Student: A phenylalanine sits in a loop of this target, a beta-glucosidase-like protein from Lamiales, close to where a 64-residue minibinder lies against it.

The target sequence is MAPGRCSACHQGNSATEPYFVAHHLLLSHAAVVKLYREKYKATQKGEIGITLVTHWFVPYSNTTLDIKAAQRALDFVYGWFIHPVVYGMRDRLPQFTEEQIAMLKGSYDFLGLNYYTGNYAAHVFSHGGNISSTKDSRTRLTTDIKGVPIGTPTGVPIFYSYPKGLHDLLVYTKKYYNNPPIYITEAGMGDQKKEIAQDNINDPQRGGCECEGVRGVVIFGQL

The starting binder is MKKVINVKLPPNVLKILSAYDDPEESASDTLEIVIEPDDSLPKGILKATAKFKGYSGKLLLKLN

Predicted complex (target, then binder):
Amino acid sequence: MAPGRCSACHQGNSATEPYFVAHHLLLSHAAVVKLYREKYKATQKGEIGITLVTHWFVPYSNTTLDIKAAQRALDFVYGWFIHPVVYGMRDRLPQFTEEQIAMLKGSYDFLGLNYYTGNYAAHVFSHGGNISSTKDSRTRLTTDIKGVPIGTPTGVPIFYSYPKGLHDLLVYTKKYYNNPPIYITEAGMGDQKKEIAQDNINDPQRGGCECEGVRGVVIFGQL
Amino acid sequence: MKKVINVKLPPNVLKILSAYDDPEESASDTLEIVIEPDDSLPKGILKATAKFKGYSGKLLLKLN
Repeated sequence: MAPGRCSACHQGNSATEPYFVAHHLLLSHAAVVKLYREKYKATQKGEIGITLVTHWFVPYSNTTLDIKAAQRALDFVYGWFIHPVVYGMRDRLPQFTEEQIAMLKGSYDFLGLNYYTGNYAAHVFSHGGNISSTKDSRTRLTTDIKGVPIGTPTGVPIFYSYPKGLHDLLVYTKKYYNNPPIYITEAGMGDQKKEIAQDNINDPQRGGCECEGVRGVVIFGQL
Repeated sequence: MKKVINVKLPPNVLKILSAYDDPEESASDTLEIVIEPDDSLPKGILKATAKFKGYSGKLLLKLN
């Protein structure tokens, strides 16, 4: 979803707005966690979690290039948000200051995951003429290989139910991101807690996400 | 039940956050947090919506 349509976003060109929005969302999240821990946690004894949305990415082929492409796609969508809060991240654009890194690192007690679809990822031999966040990954995403879909079609044309992808995402997160407590807060597959699943899978008009809920809050509401 | 909290952020937090501010930002240094139930979430988990300087984000709150 293009982030430049959110009224809450700062004015800027669409190629850099996803990074700027993500930067602000992460800092705002960390500030709320810091506030909660300083002023409310002792009284309420609560836990605060971060909601992340991602796909699972399967290499289009078994080549090293496509394996790396799948990892880059995951890093771009999932890693961009989870890495700063788990490990801190100094060297990326926009950069975080050392104080901001300290506030971000560990700013969650648990992880809420929203998962809807799998994709195949293939390496693109690109020169990078455009400065778009999707092109920065040098990855082509598909939902099929030679017409065979990655999973079961859903009511959303680009979403394919791929339960193995959720399993692999959870295993990956436990292994590479410090085995946090995880809640599946939304899944577009067999998790039909919502009464009207097709209405909740957002219309594929590409703007199924509200600017404030999706583009302006990539971490909390990409959907 | 819906709960709205408006808090002036402590100076140490404001200093950390100010590095990302738009120079034309005139919005308050007040953080607004709306805490409310959400039937789509697992039991025991509340939705918290944080708004600060024109940005909003959702967090999850689990009360023990």

How do they meet?

Tutor: That phenylalanine is target F110. The binder's fourth strand pairs with the target's backbone at E47 and G49, placing side chains against F110 and nearby Y183. Other binder residues cover the target helix carrying H24, V32 and L35. All structures here are computed, and every verdict on binding is a prediction from a modelled interface, not a measurement.

Student: Each mutant builds on the best design so far, the template. What does V13E plus L60A, written V13->E + L60->A, do?

Tutor: Predicted affinity rises, and this becomes the template. In the binder's helix, V13 lay against target A31 and K34, while E13 forms a salt bridge with K34. On the fourth strand, A60 keeps the backbone hydrogen bond to G49 and the contact with F110. The binder also shifts, so the credit cannot be divided between the replacements.

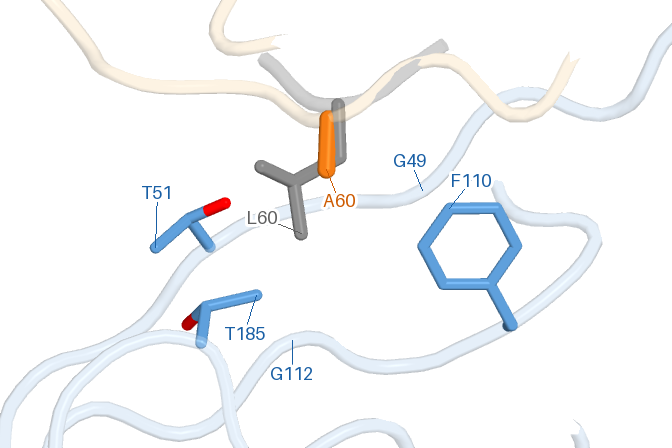
L60->A beside target G49, T51 and F110, with the old side chain gray, the new one orange and target residues blue. Dashes in these pictures mark polar contacts in a single prediction; the text follows the consensus of the predictions, so the two can differ.

Student: What about A50->G, in the third strand?

Tutor: The modelled interface deteriorates sharply, with no reliable pose left. Binder A50 only grazed target S28 and V32, so lost contact explains little. Glycine's flexibility may unsettle the strand in this template.

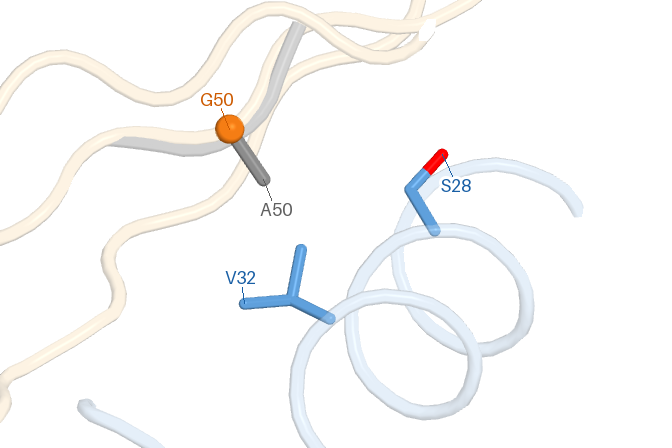
A50->G laid onto the template's pose, near target S28 and V32.

Student: And E13->K?

Tutor: It is predicted to bind far worse, and cannot be placed with confidence. Binder E13 paired with target K34. Lysine would bring two positive charges together, a plausible cause of the loss.

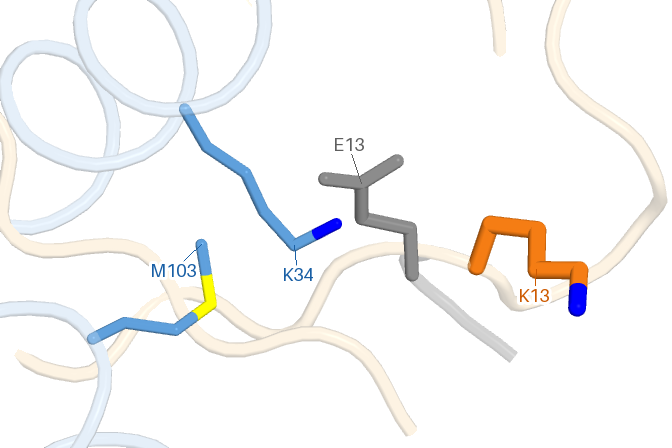
E13->K laid onto the template's pose, near target K34 and M103.

Student: How does E13->R + Y20->Q + L41->W fare?

Tutor: It brings a large predicted loss, again without a dependable pose. Arginine repeats the positive charge near target K34. But the binder's loop residues Y20 and L41, which rested on target P94 and T185, change too, so no single replacement can be blamed.

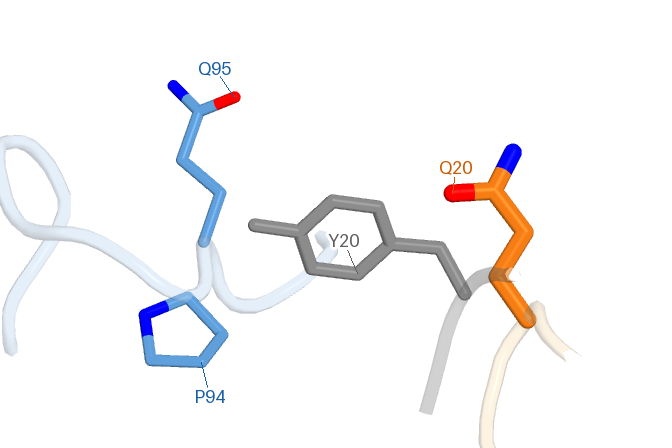
Y20->Q near target P94 and Q95.

Student: Next is I45->F + A48->V, both in the third strand.

Tutor: The modelled interface improves, and both are carried forward. Binder I45 reached target Y183, whereas F45 lies against F110 as well. A broad aromatic ring seems well suited to that aromatic pair. V48 adds a faint touch on target V32 where alanine had nothing steady, and it may also contribute.

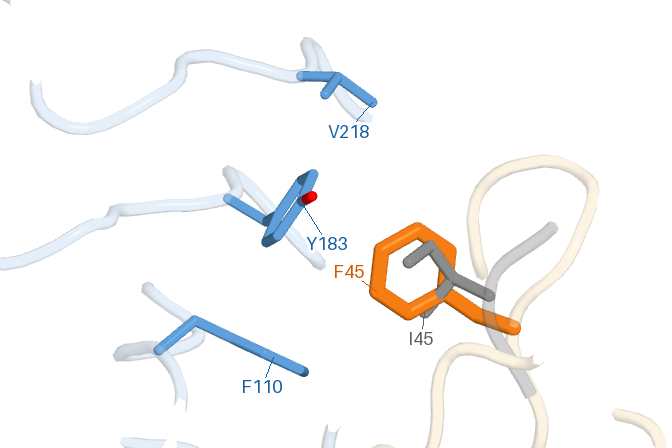
I45->F beside target F110, Y183 and V218.

Student: What happens with I33->Y + K53->N?

Tutor: Predicted affinity falls steeply. In the second strand, binder Y33 keeps isoleucine's contact with target V32 and adds L35, while N53 gives up a marginal loop contact with H24. The contacts don't explain so large a loss, and they show that touching more of the target need not help.

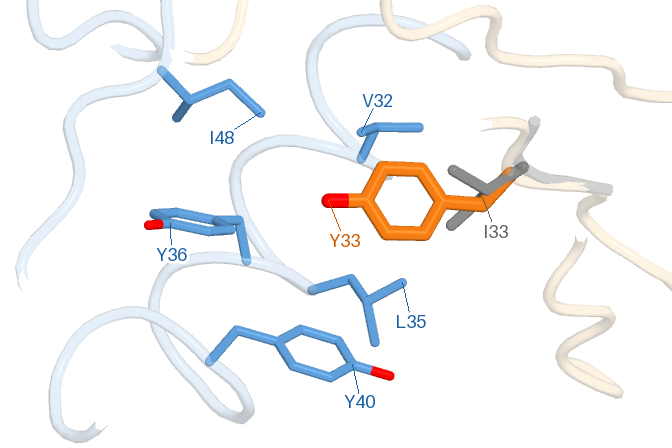
I33->Y among target V32, L35 and Y36.

Student: And F45->Y + V48->Y?

Tutor: This mutant is predicted to bind much worse, and has no convincing pose. It adds a hydroxyl to the ring that met target F110 and Y183, and a bulky ring where valine just reached V32. Crowding is possible at either position.

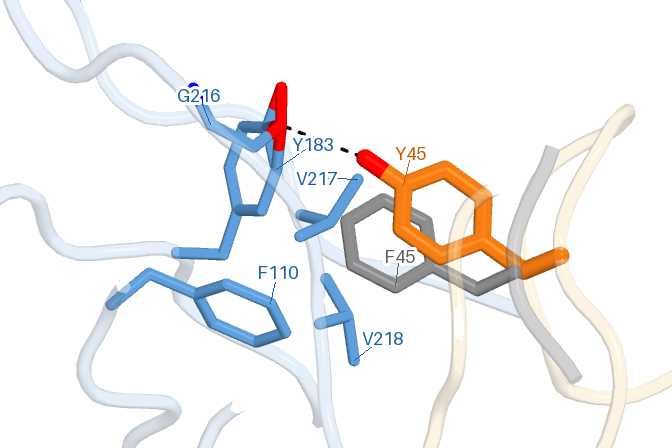
F45->Y near target F110, Y183 and V218.

Student: What does I5->K + I33->L do?

Tutor: The modelled interface deteriorates badly, leaving the binder's placement uncertain. Binder I5, in the first strand, only brushed target Y40, and I33 sat on V32. Both isoleucines branch close to the backbone, which suits strands, so the damage might lie in the binder's own fold.

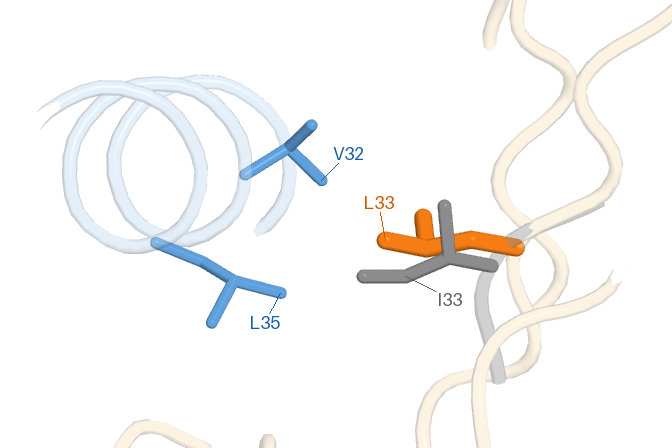
I33->L near target V32 and L35.

Student: How about E25->Q, in a loop?

Tutor: Predicted affinity is essentially unchanged, so the template stays. Binder E25 hardly met target H24, and Q25 hydrogen bonds to it. Such a bond may only replace one with water, yielding little overall.

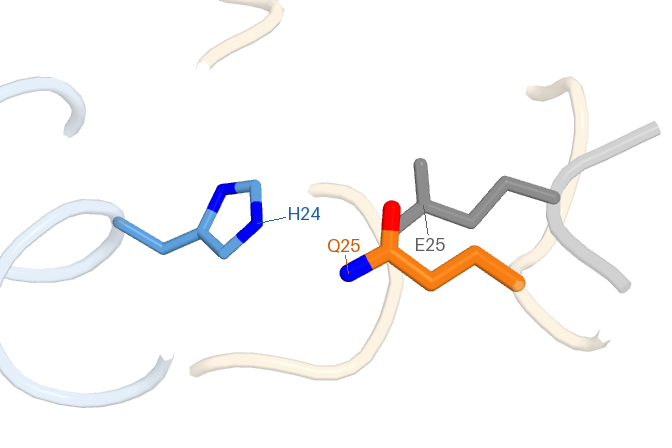
E25->Q beside target H24.

Student: Then L41->E + K62->R + L63->Q?

Tutor: The result is a heavy predicted loss. Binder R62 keeps the backbone bond to target E47, and adds a salt bridge to it and a hydrogen bond to Y183. However, E41 retains little of leucine's contact with T185, Q63 leaves Q44, and the binder moves. Losing the leucines' packing may outweigh the new polar bonds, though arginine is not tested alone.

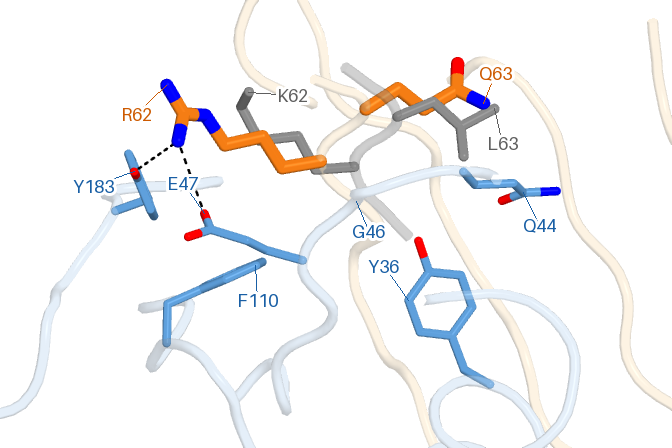
K62->R and L63->Q near target Q44, E47 and Y183.

Student: What of K58->Q + L59->M + A60->L, along the fourth strand?

Tutor: It is predicted to bind about as well, and is not adopted. Binder Q58 loses the backbone bond to target T51, M59 covers H29, V32 and I48 as leucine did, and L60 extends to T185. Gains and losses may cancel. Leucine's harmless return here also cautions against crediting alanine for the first mutant's gain.

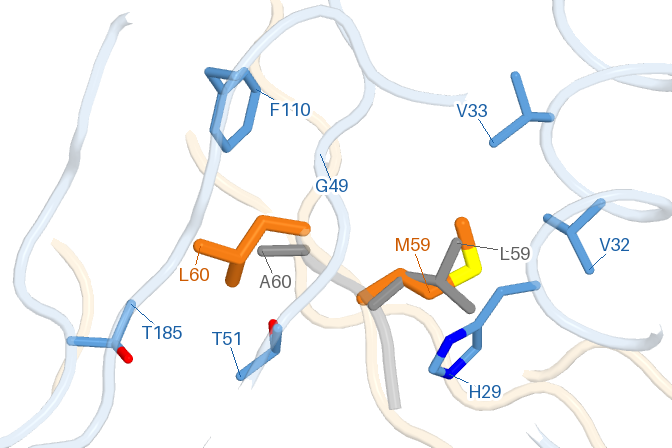
L59->M and A60->L near target H29, V32, F110 and T185.

Student: And Y20->R by itself?

Tutor: That gives a predicted gain and a new template. Binder Y20 lay against target F20, H23 and P94, yet R20 has no steady contact. The binder repositions, and its D22 now meets target F20 and hydrogen bonds to H24. The benefit therefore seems indirect, perhaps from letting this loop settle differently.

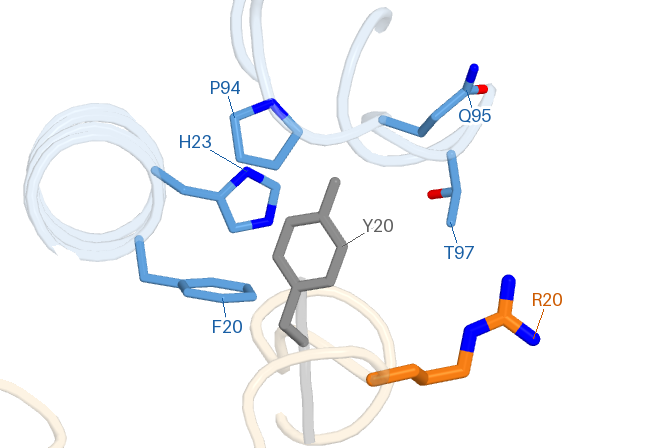
Y20->R near target F20, H23 and P94.

Student: What comes of L31->V + F45->M?

Tutor: Predicted affinity drops a long way. In the second strand, binder L31 skimmed target A31 and V32, and the shorter valine reaches only V32. M45 still meets F110 and Y183, though a flexible chain may fit them less well than a flat ring. Binder D22 and E25 also lose hold of H24, so the cause is unresolved.

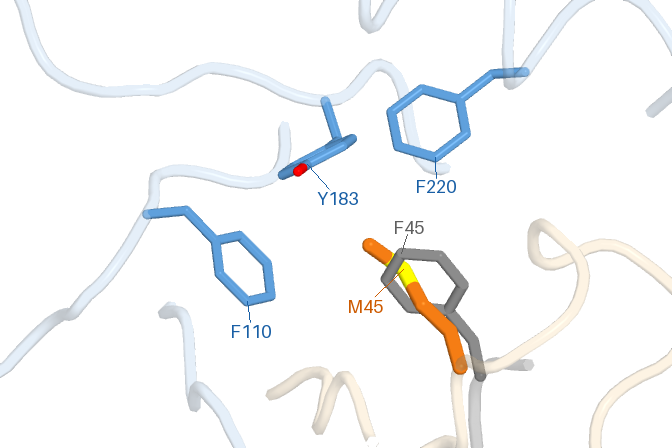
F45->M beside target F110 and Y183.

Student: And S18->N + F45->Y?

Tutor: This one is predicted to bind worse. Binder Y45 keeps both aromatic partners, but N18, in the helix, loses serine's hydrogen bond with target Q100. The binder shifts, and D22 parts from F20 and H24. Both mutants with tyrosine at 45 lose ground, although each has a second replacement.

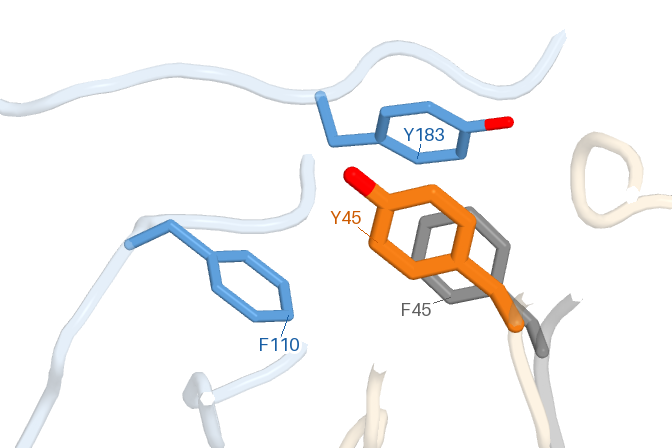
F45->Y beside target F110 and Y183.

Student: How does S18->T + A50->G + K58->H turn out?

Tutor: The modelled interface improves, and all three enter the template. Binder H58 keeps the backbone pairing with target T51 and adds another hydrogen bond to it, while giving up lysine's salt bridge to E186. T18 loses the bond to Q100, and G50 only skims S28, where alanine rested, and V32. In the shifted pose, binder E13 meets K34, R20 meets T97 and Y55 meets F20. A50->G alone was very damaging earlier, so its effect apparently depends on the surrounding sequence.

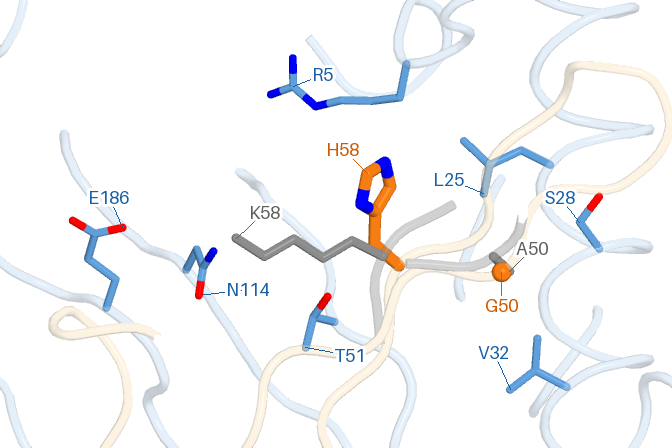
K58->H and A50->G near target S28, V32, T51 and E186.

Student: What about E13->D + L61->F?

Tutor: Predicted affinity falls drastically, and no trustworthy pose emerges. Binder E13 lay along target K34 and M103, and aspartate keeps the charge with less reach. On the fourth strand, L61 rested on Y36, where phenylalanine may be too bulky. Either could be responsible.

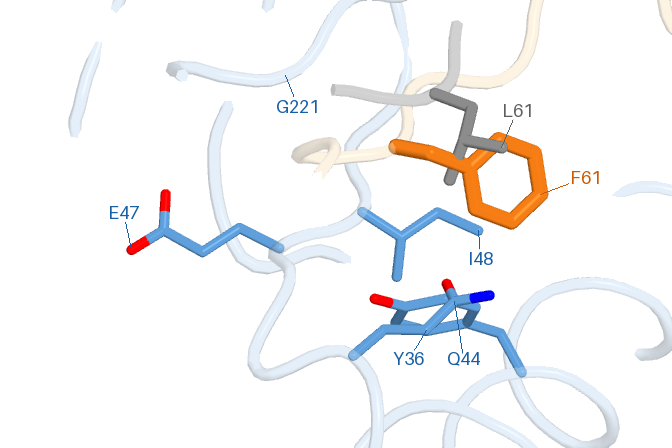
L61->F near target Y36, Q44 and I48.

Student: And G57->A + H58->Q?

Tutor: The prediction holds level, and the template stands. Binder A57 settles against target S28 and H29, which glycine scarcely reached. Q58 keeps the backbone pairing with T51 but loses the additional bond. These small changes may offset each other.

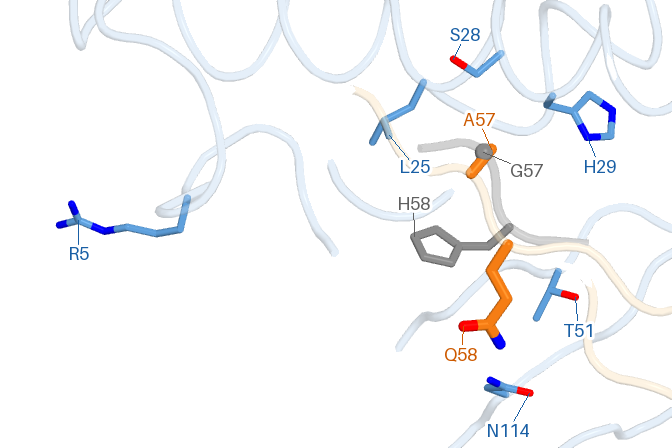
G57->A and H58->Q near target S28, H29 and T51.

Student: What does K62->V do?

Tutor: It causes a large predicted loss. Binder V62 keeps the backbone bond to target E47 but loses lysine's contact with F110 and Y183, and the pose shifts. Lysine's long hydrocarbon stem probably spans a gap that valine cannot, so strand pairing alone appears insufficient.

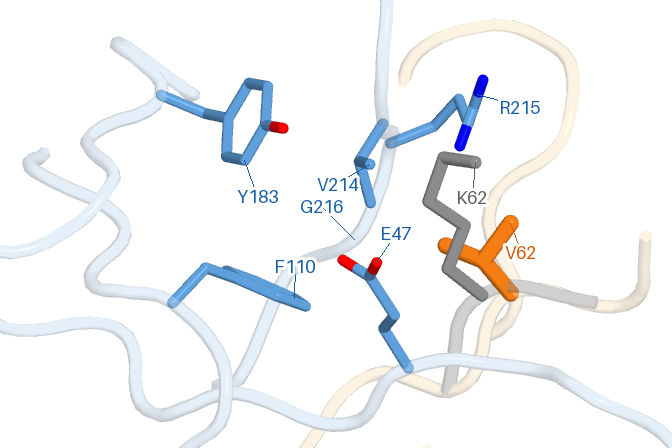
K62->V near target E47, F110 and Y183.

Student: Which design is best overall?

Tutor: The template carrying V13->E + S18->T + Y20->R + I45->F + A48->V + A50->G + K58->H + L60->A. It is predicted to bind far better than the start, with a confidently modelled interface.

Its sequence is MKKVINVKLPPNELKILTARDDPEESASDTLEIVIEPDDSLPKGFLKVTGKFKGYSGHLALKLN

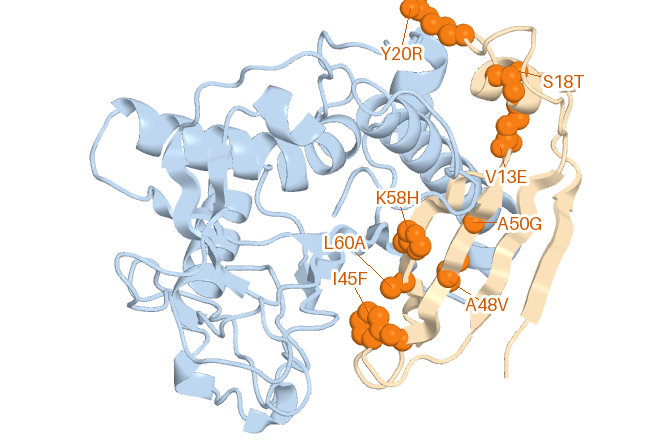
The final complex, with the target pale blue, the binder pale orange and side chains that differ from the start as orange spheres.

Student: So what does this target want from a binder?

Tutor: The predictions favor a strand whose positions 58, 60 and 62 pair with target T51, G49 and E47, backed by side chains that cover F110 and Y183. That means phenylalanine at binder 45 and lysine's long stem at 62. Position 60 appears to accept alanine or leucine, and 58 several polar residues.

Against the target's helices, they favor nonpolar side chains: leucine at 17, 31, 59 and 61, and isoleucine at 33. Most of these were varied only in combination, and 17 not at all. Glutamate suits 13, near target K34, and arginine does better than tyrosine at 20.

They argue against a positive charge at 13 and a short side chain at 62. Less certainly, they disfavor tyrosine or methionine at 45, added bulk at 33, 48 or 61, and polar replacements for L41 and L63. Glycine at 50 works only in some settings, and an extra hydrogen bond does not by itself promise a predicted gain.